User: What chemical problem does this site on the MPT63-like domain-containing protein from Mycobacterium pose for a 65-residue minibinder?

Target sequence: MKFTKTAAKTAIGAAGIAAAAAFSAAPAMANPSIQDFGTSAPLISGPLVTAYTVSDLQPSSTTIPGYTPKGQLWEANVTAVANSGTVTPVVSDFNARTATGQNYHVVNNVPAPAGINPAPIPQGGQSTGKVYFDVTGAPPNGVVYNDGVQDVLIWTNNA

Starting binder: QLSPADRRLLERALANAGYFRAMRAANGDPSPEAYRAFLESVVEYMKAKGASEAVIEEFLRIASQ

The two are predicted to dock like this:
Amino acid sequence: MKFTKTAAKTAIGAAGIAAAAAFSAAPAMANPSIQDFGTSAPLISGPLVTAYTVSDLQPSSTTIPGYTPKGQLWEANVTAVANSGTVTPVVSDFNARTATGQNYHVVNNVPAPAGINPAPIPQGGQSTGKVYFDVTGAPPNGVVYNDGVQDVLIWTNNA
Amino acid sequence: QLSPADRRLLERALANAGYFRAMRAANGDPSPEAYRAFLESVVEYMKAKGASEAVIEEFLRIASQ
């Protein structure tokens, strides 16, 4: 058995497995929930459940005060419903994404015109507003909620 | 000192607090009570994600200033 390639491949795999085992209390890696735009999908965080709906991903003609786009500004509408508990929309977790995986993080360093309010939503309540993306490359075909660990929710037009 | 998971959660929580402050400033709503309610909601989210007491204290220390 050659130690060079097989050992490197095994060591990379073993290191990845050992790192995952070292963080066995870390969040589980799962496939994201994928749905068409306009469909409600639940974000479950223990006792908290926020139902998100994302729609109308499109180029935006809006001017964001204090922000000069590097590319073409895009927008989407987000509705958050507090299905369980008092929830706050985590705006920074939204991304636009292309079919090839290029990612555009939400513009969240300036106040978004008609933007979704991140204020707490009491159970049974909802909030609706826009999120914006600075599209410097290929047009996105989806919106992704990523919790800092993994993609959790994806809205896209069907393949 | 913080675990990688706690560091990621702290960064996301602080980003959301920064966006909340930006939206408040733009809308002229400086209510300290509204900001406290928001921070409490973020803390509950952090607890639901398994945040340590240490990372919750750090979030509140930074975000309350």

Expert: The site is mostly loops, rich in proline, valine and glycine. A helical binder has to fit their shallow nonpolar surfaces while satisfying exposed backbone groups and the target's acidic Asp93 and Asp147. All structures here are computed, so every effect on binding is a prediction, not a measurement.

User: What happens with lysine in place of the binder's Pro4?

Expert: Predicted binding is essentially unchanged. Neither residue, early in the first helix, keeps steady contact with the target, so the starting design stays.

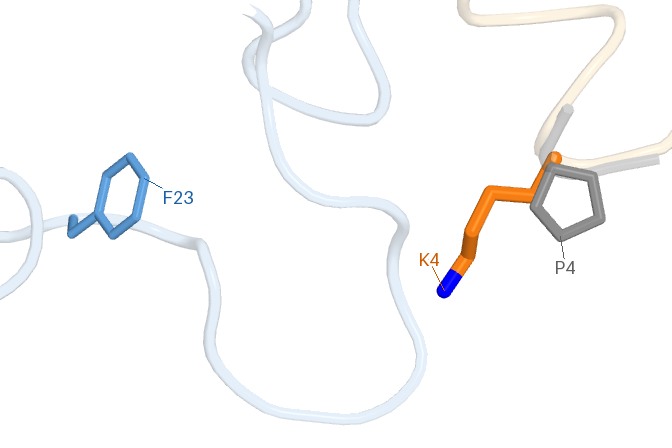
Lysine in place of Pro4 with target Phe23; close-ups show the old side chain in gray, the new in orange and target residues in blue. Dashes in these pictures mark polar contacts in a single prediction; a bond that most other predictions lack is treated as absent in the text.

User: What about aspartate in place of Ala22, with arginine in place of Ser41?

Expert: The calculation strongly disfavors this candidate. Ala22 in the first helix rests on target Pro111, and Ser41 in the second on target Pro120. After the swaps, the binder has no reliable modeled position. Charges may suit these nonpolar rings poorly, though either swap could be responsible.

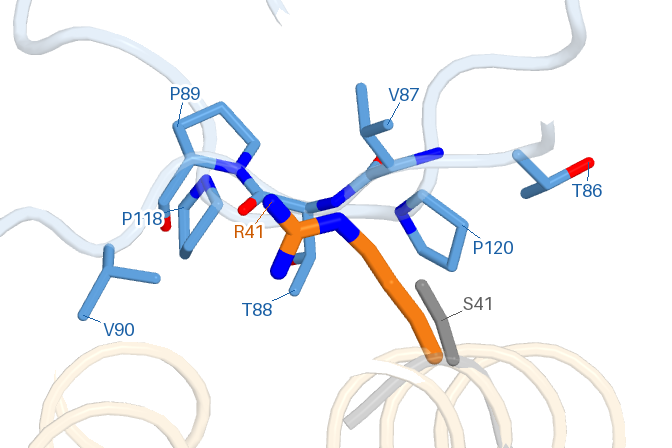
Arginine in place of Ser41, overlaid on the earlier pose, with target Thr88, Pro118 and Pro120.

User: And arginine in place of Tyr19, with leucine in place of both Ala22 and Phe38?

Expert: A large loss is predicted, and the docking is again uncertain. In the starting design, Tyr19 in the first helix lies against target Val91, Asn108 and Pro118, Ala22 meets Pro111, and Phe38 in the second helix covers Pro120. Removing both aromatic rings may cost too much packing.

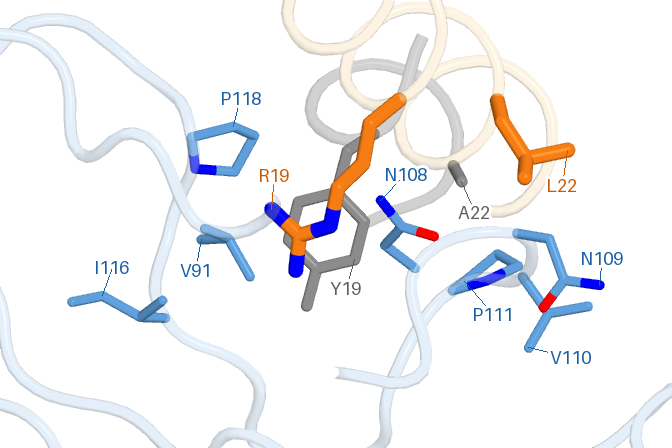
Arginine and leucine in place of Tyr19 and Ala22, with target Val91, Asn108, Pro111 and Pro118.

User: What does leucine in place of Ala22 do alone?

Expert: Predicted binding is improved. Where alanine meets target Pro111, leucine reaches Asn109 and Val110, plausibly covering more of that loop. Binder Tyr19 gains a hydrogen bond to the backbone of target Ala112, although binder Asn16 loses its bonds to the Pro89 and Val91 backbone. This becomes the best design so far.

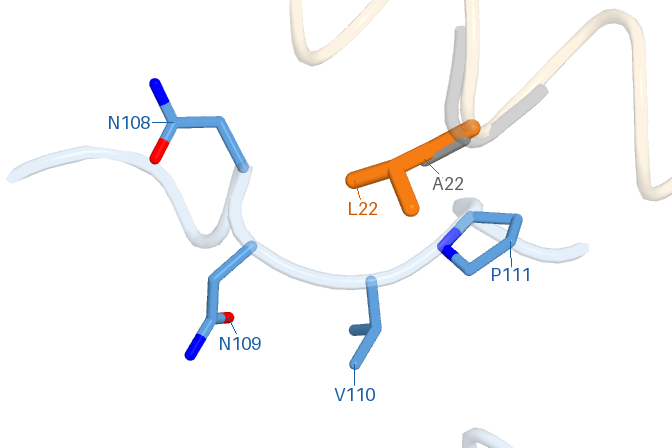
Leucine in place of Ala22, with target Asn109, Val110 and Pro111.

User: What comes of tyrosine in place of Phe20, plus leucine in place of Tyr45?

Expert: This candidate is expected to be a stronger binder, and both swaps carry forward. Tyr20 keeps the first helix's aromatic contact with target Pro118 and Ala119. In the second helix, Leu45 retains target Leu48, a natural nonpolar partner, but leaves target Ser45. Binder Phe38 and Ser41 also lose contact with target Thr88, so the contacts don't explain the gain.

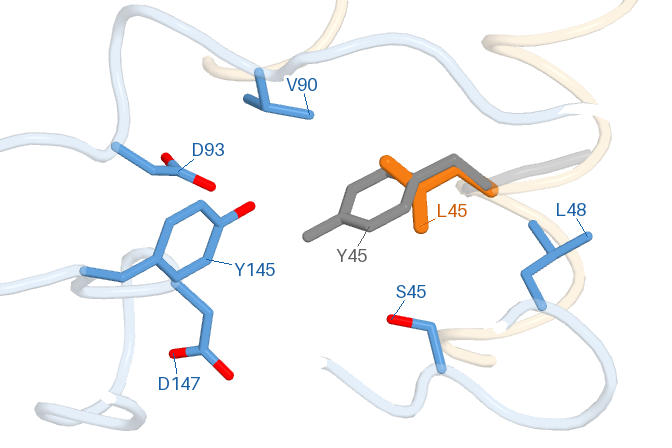
Leucine in place of Tyr45, with target Ser45, Leu48 and Tyr145.

User: How about serine in place of Ala26, tyrosine in place of Phe38 and glutamine in place of Glu44?

Expert: Predicted binding is reduced relative to the best design so far. Ser26 still meets target Pro111, Tyr38 adds Thr88 to its Pro120 contact, and position 44 still only grazes Leu48. Binder Tyr19 loses its bond to target Ala112. That, or new hydroxyls beside prolines, might account for the drop.

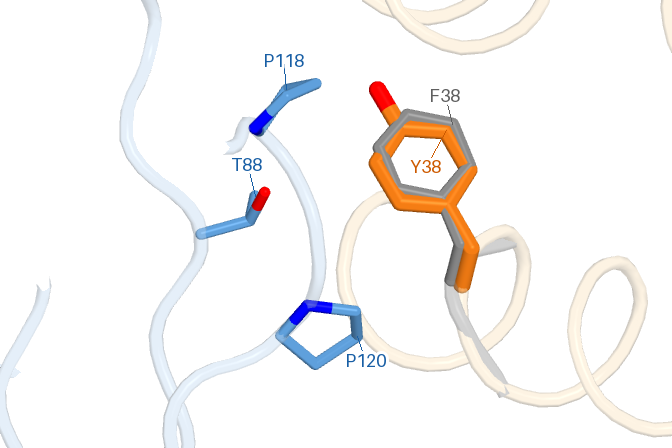
Tyrosine in place of Phe38, with target Thr88, Pro118 and Pro120.

User: Suppose we take tryptophan in place of Tyr20 and histidine in place of Glu44.

Expert: The predicted loss is large. Trp20 keeps target Pro118 but gives up Ala119, while His44 in the second helix makes fuller contact with target Leu48. Binder Tyr19's bond to target Ala112 disappears. The bulkier indole may shift the first helix, though histidine's part can't be separated.

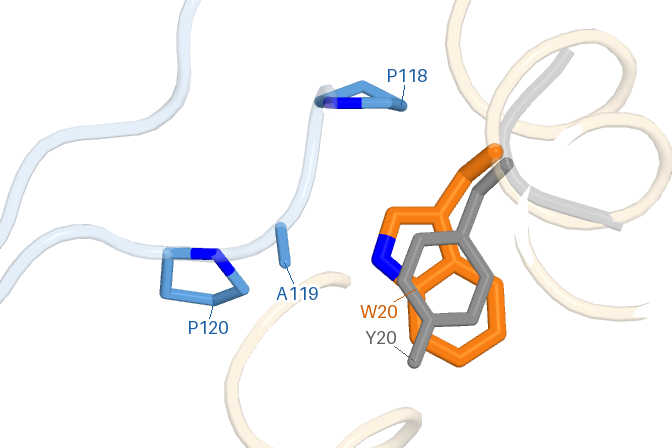
Tryptophan in place of Tyr20, with target Pro118, Ala119 and Pro120.

User: What about methionine in place of Ala13, leucine in place of Met23 and glutamate in place of Lys49?

Expert: Together they bring a predicted gain, making this the best design so far. Met13 reaches target Val90, where alanine has no steady contact. Leu23 keeps target Pro111 and exchanges Gly115 and Pro118 for Asn117. Glu49 in the second helix trades lysine's salt bridge with target Asp147 for a hydrogen bond to Ser45.

Binder Asn16 also regains its bonds to the target backbone, and binder Arg12 adds a backbone hydrogen bond to target Ser92. The first helix may be better seated, but no single swap can take the credit.

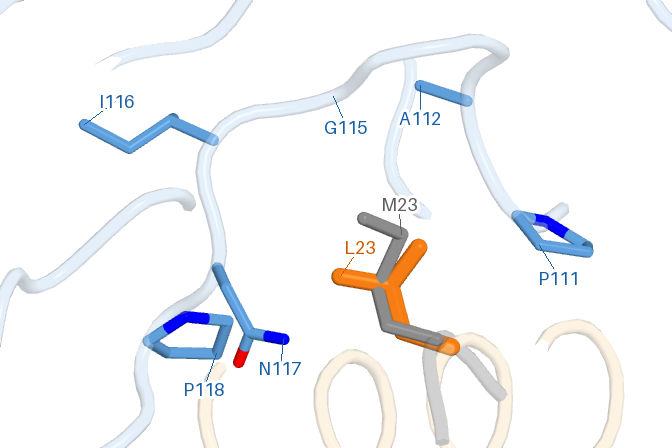
Leucine in place of Met23, with target Pro111, Gly115, Asn117 and Pro118.

User: And tyrosine in place of Arg12, with glutamate in place of Leu45?

Expert: This candidate is expected to bind far more weakly, and its placement is unresolved. Arg12 normally forms a salt bridge with target Asp93 and a hydrogen bond to the Asp147 backbone, while Leu45 rests against target Leu48. Removing a positive charge and adding a negative one probably suits this acidic area badly.

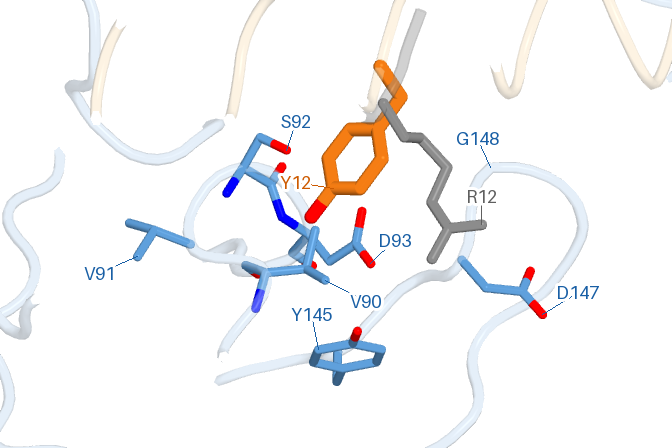
Tyrosine in place of Arg12, overlaid on the earlier pose, with target Ser92, Asp93 and Asp147.

User: What follows from histidine in place of Ser41 and arginine in place of Lys47?

Expert: The calculation shows no real preference, so neither swap is kept. His41 retains target Pro120 and exchanges serine's hydrogen bond to Thr88 for packing against Thr86, perhaps an even trade. Position 47 has no lasting target contact either way.

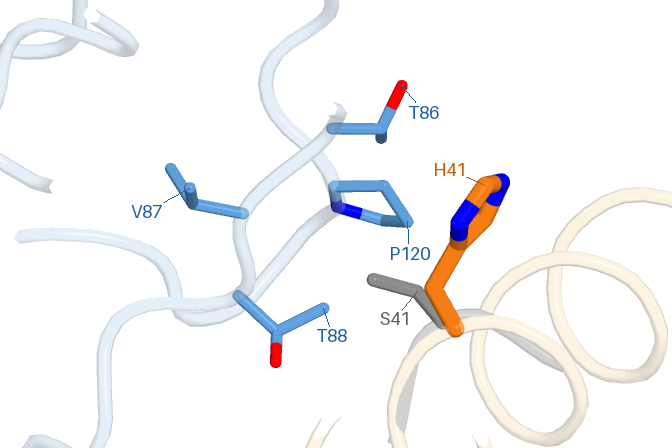
Histidine in place of Ser41, with target Thr86, Thr88 and Pro120.

User: What about alanine in place of both Tyr19 and Ser41?

Expert: Predicted binding is reduced. Ala19 only brushes target Asn108 and Pro118, losing Val91 and the bond to Ala112. Ala41 stays on target Pro120 but cannot hydrogen-bond to Thr88. Since the previous candidate tolerates losing that bond, the missing tyrosine is the likelier cause.

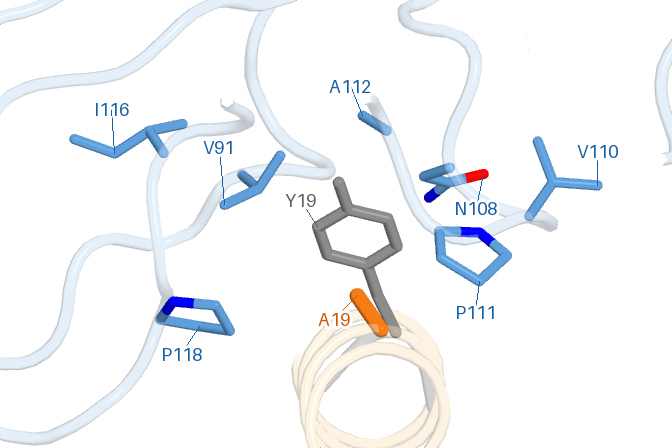
Alanine in place of Tyr19, with target Val91, Asn108, Ala112 and Pro118.

User: And lysine in place of Glu11?

Expert: Predicted binding stays about level. This first-helix position makes no steady target contact with either charge, and the swap isn't kept.

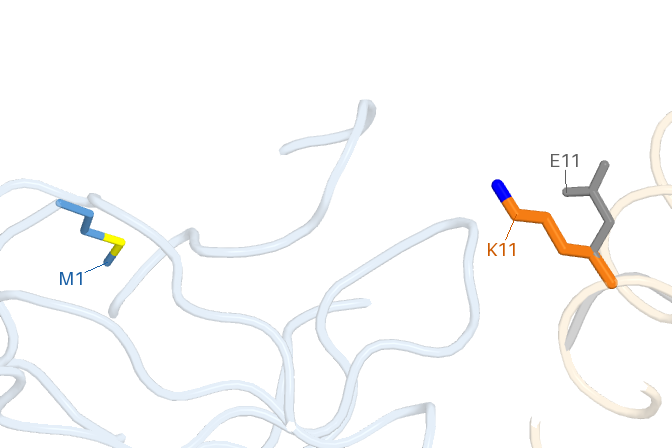
Lysine in place of Glu11, with target Met1.

User: How does tryptophan in place of Tyr19 fare?

Expert: It is strongly disfavored by the calculation. Tryptophan keeps target Val91, Asn108 and Pro118, adds Val110, Pro111, Ala112 and Gly115, and bonds to the backbone of Ile116 instead of Ala112. Binder Leu23 loses target Pro111 as Leu22 picks it up. The wider contact doesn't explain the loss; the larger ring may strain the fit against this loop.

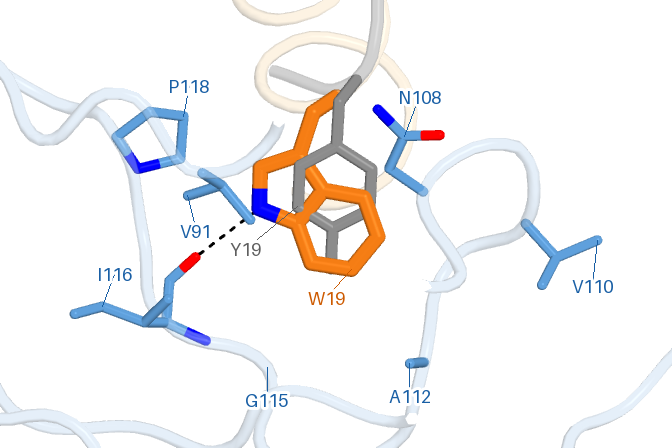
Tryptophan in place of Tyr19, with target Val91, Asn108, Ala112, Ile116 and Pro118.

User: What about arginine in place of Lys47 by itself?

Expert: Predicted binding is much the same. Both side chains are positive and neither engages the target from this spot in the second helix, so lysine stays.

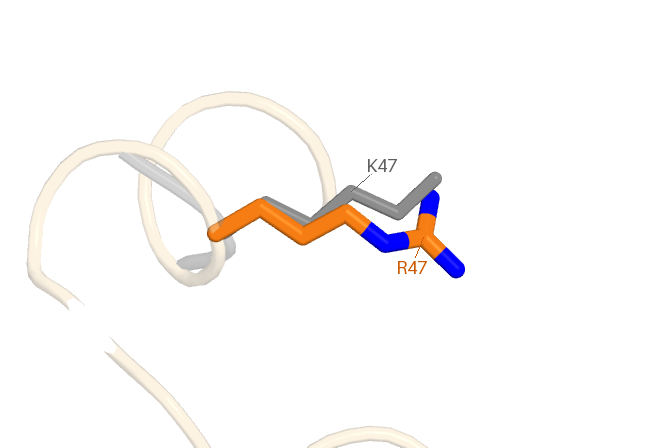
Arginine in place of Lys47, with no target residue close enough to draw.

User: Consider phenylalanine in place of Arg8, isoleucine in place of Met13 and valine in place of Tyr19.

Expert: A large predicted loss follows. Along the first helix, Phe8 only skims target Val149, where arginine packs, and Ile13 scarcely reaches Val90. Val19 keeps target Asn108 and Pro118 but loses Val91 and the Ala112 bond. The shorter, branched side chains at 13 and 19 probably lack the reach.

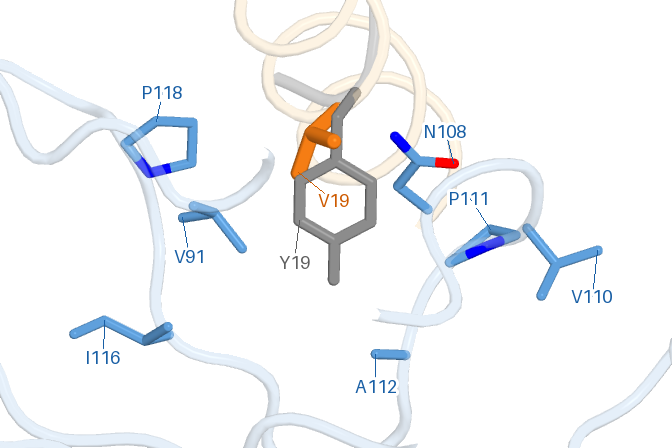
Valine in place of Tyr19, with target Val91, Asn108, Ala112 and Pro118.

User: What about methionine in place of Asn16 and glutamine in place of Tyr19?

Expert: Expect a much weaker binder. Met16 touches target Thr88 and Val90 but lacks the amide that bonds to the Pro89 and Val91 backbone. Gln19 bonds to the backbone of target Asn108, leaving Val91, Ala112 and Pro118 behind. Lost hydrogen bonds and lost ring packing could both contribute.

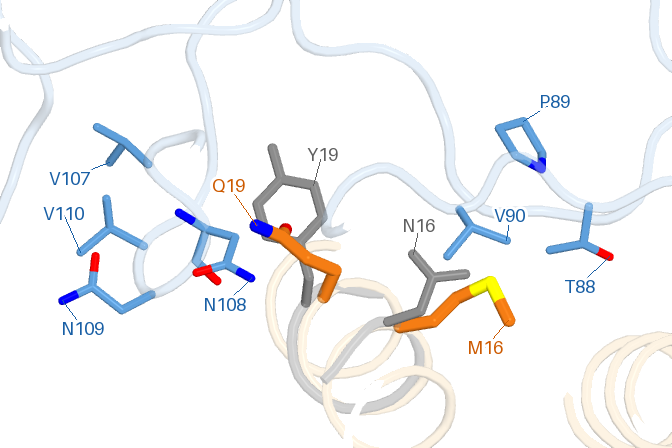
Methionine and glutamine in place of Asn16 and Tyr19, with target Thr88, Pro89, Val90 and Asn108.

User: And leucine in place of Glu44?

Expert: There is no appreciable predicted change. Like glutamate, leucine only grazes target Leu48, probably burying too little surface to matter, and it isn't carried forward.

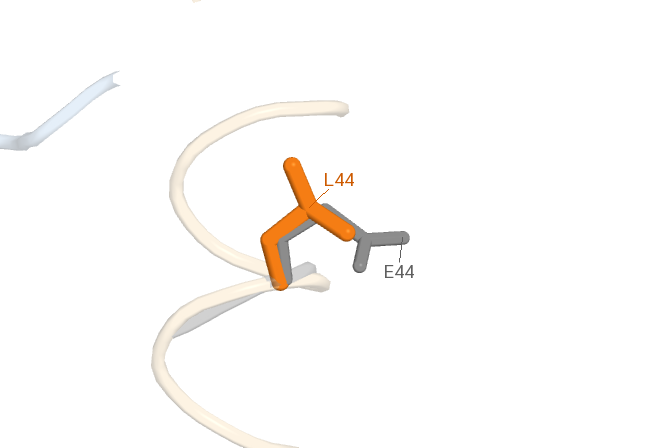
Leucine in place of Glu44, with no target residue near enough to show.

User: What happens with histidine in place of Tyr19, arginine in place of Glu44 and proline in place of Glu49?

Expert: Predicted binding is sharply reduced. His19 keeps target Val91 and Asn108 but misses Pro118 and the Ala112 bond. Arg44 makes only glancing contact with target Leu48 and Thr86. Pro49 loses the hydrogen bond to target Ser45 and may also disturb the second helix.

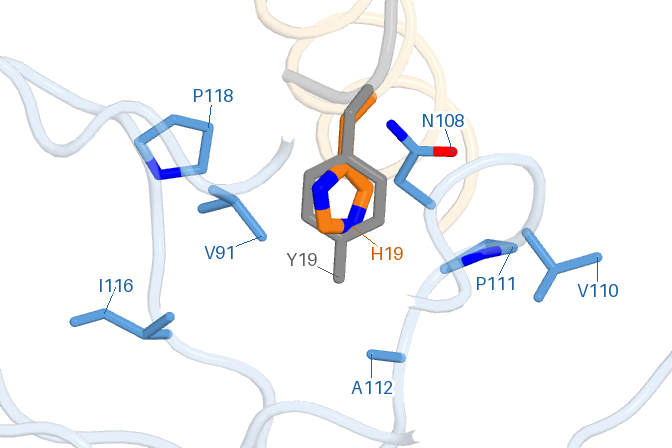
Histidine in place of Tyr19, with target Val91, Asn108, Ala112 and Pro118.

User: Which design comes out best overall?

Expert: The one carrying Met13, Tyr20, Leu22, Leu23, Leu45 and Glu49. It is predicted to bind far better than the starting design, with a confidently modeled interface.

Its sequence: QLSPADRRLLERMLANAGYYRLLRAANGDPSPEAYRAFLESVVELMKAEGASEAVIEEFLRIASQ

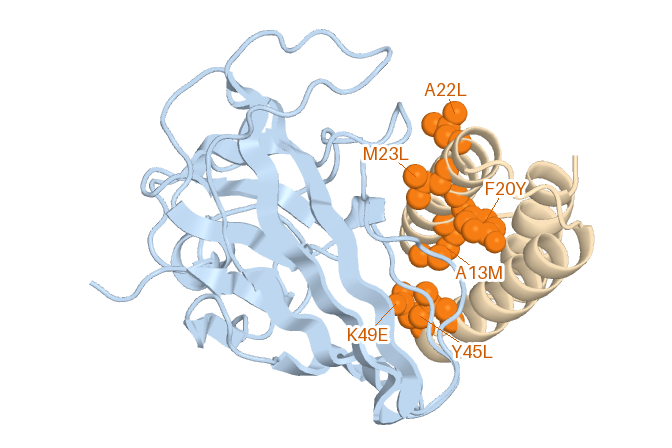
The final complex, with the target pale blue, the binder pale orange and side chains that differ from the start as orange spheres.

User: So what does this target want from a binder?

Expert: The predictions favor a first helix that pairs fitted nonpolar packing with backbone hydrogen bonds. Binder Tyr19 fits among target Val91, Asn108 and Pro118 and bonds to Ala112. Every candidate replacing it fares worse, though only tryptophan is tested alone. Leucine at 22, against target Asn109 and Val110, is the one gain traceable to a single swap.

With less direct evidence, they favor arginine at 12 for target Asp93 and Asp147, methionine at 13 for Val90, asparagine at 16 for the Pro89 and Val91 backbone, tyrosine at 20 for Pro118 and Ala119, and leucine at 23 for Pro111. In the second helix, binder Phe38 covers target Pro120, Leu45 meets target Leu48, and Glu49 bonds to target Ser45. Binder positions 4, 11, 44 and 47 appear tolerant.

The predictions argue against tryptophan at 19 and, from combined swaps only, against tryptophan at 20, charges at 22, 41 or 45, and proline at 49. Here they favor a side chain that fits over one that simply touches more of the target.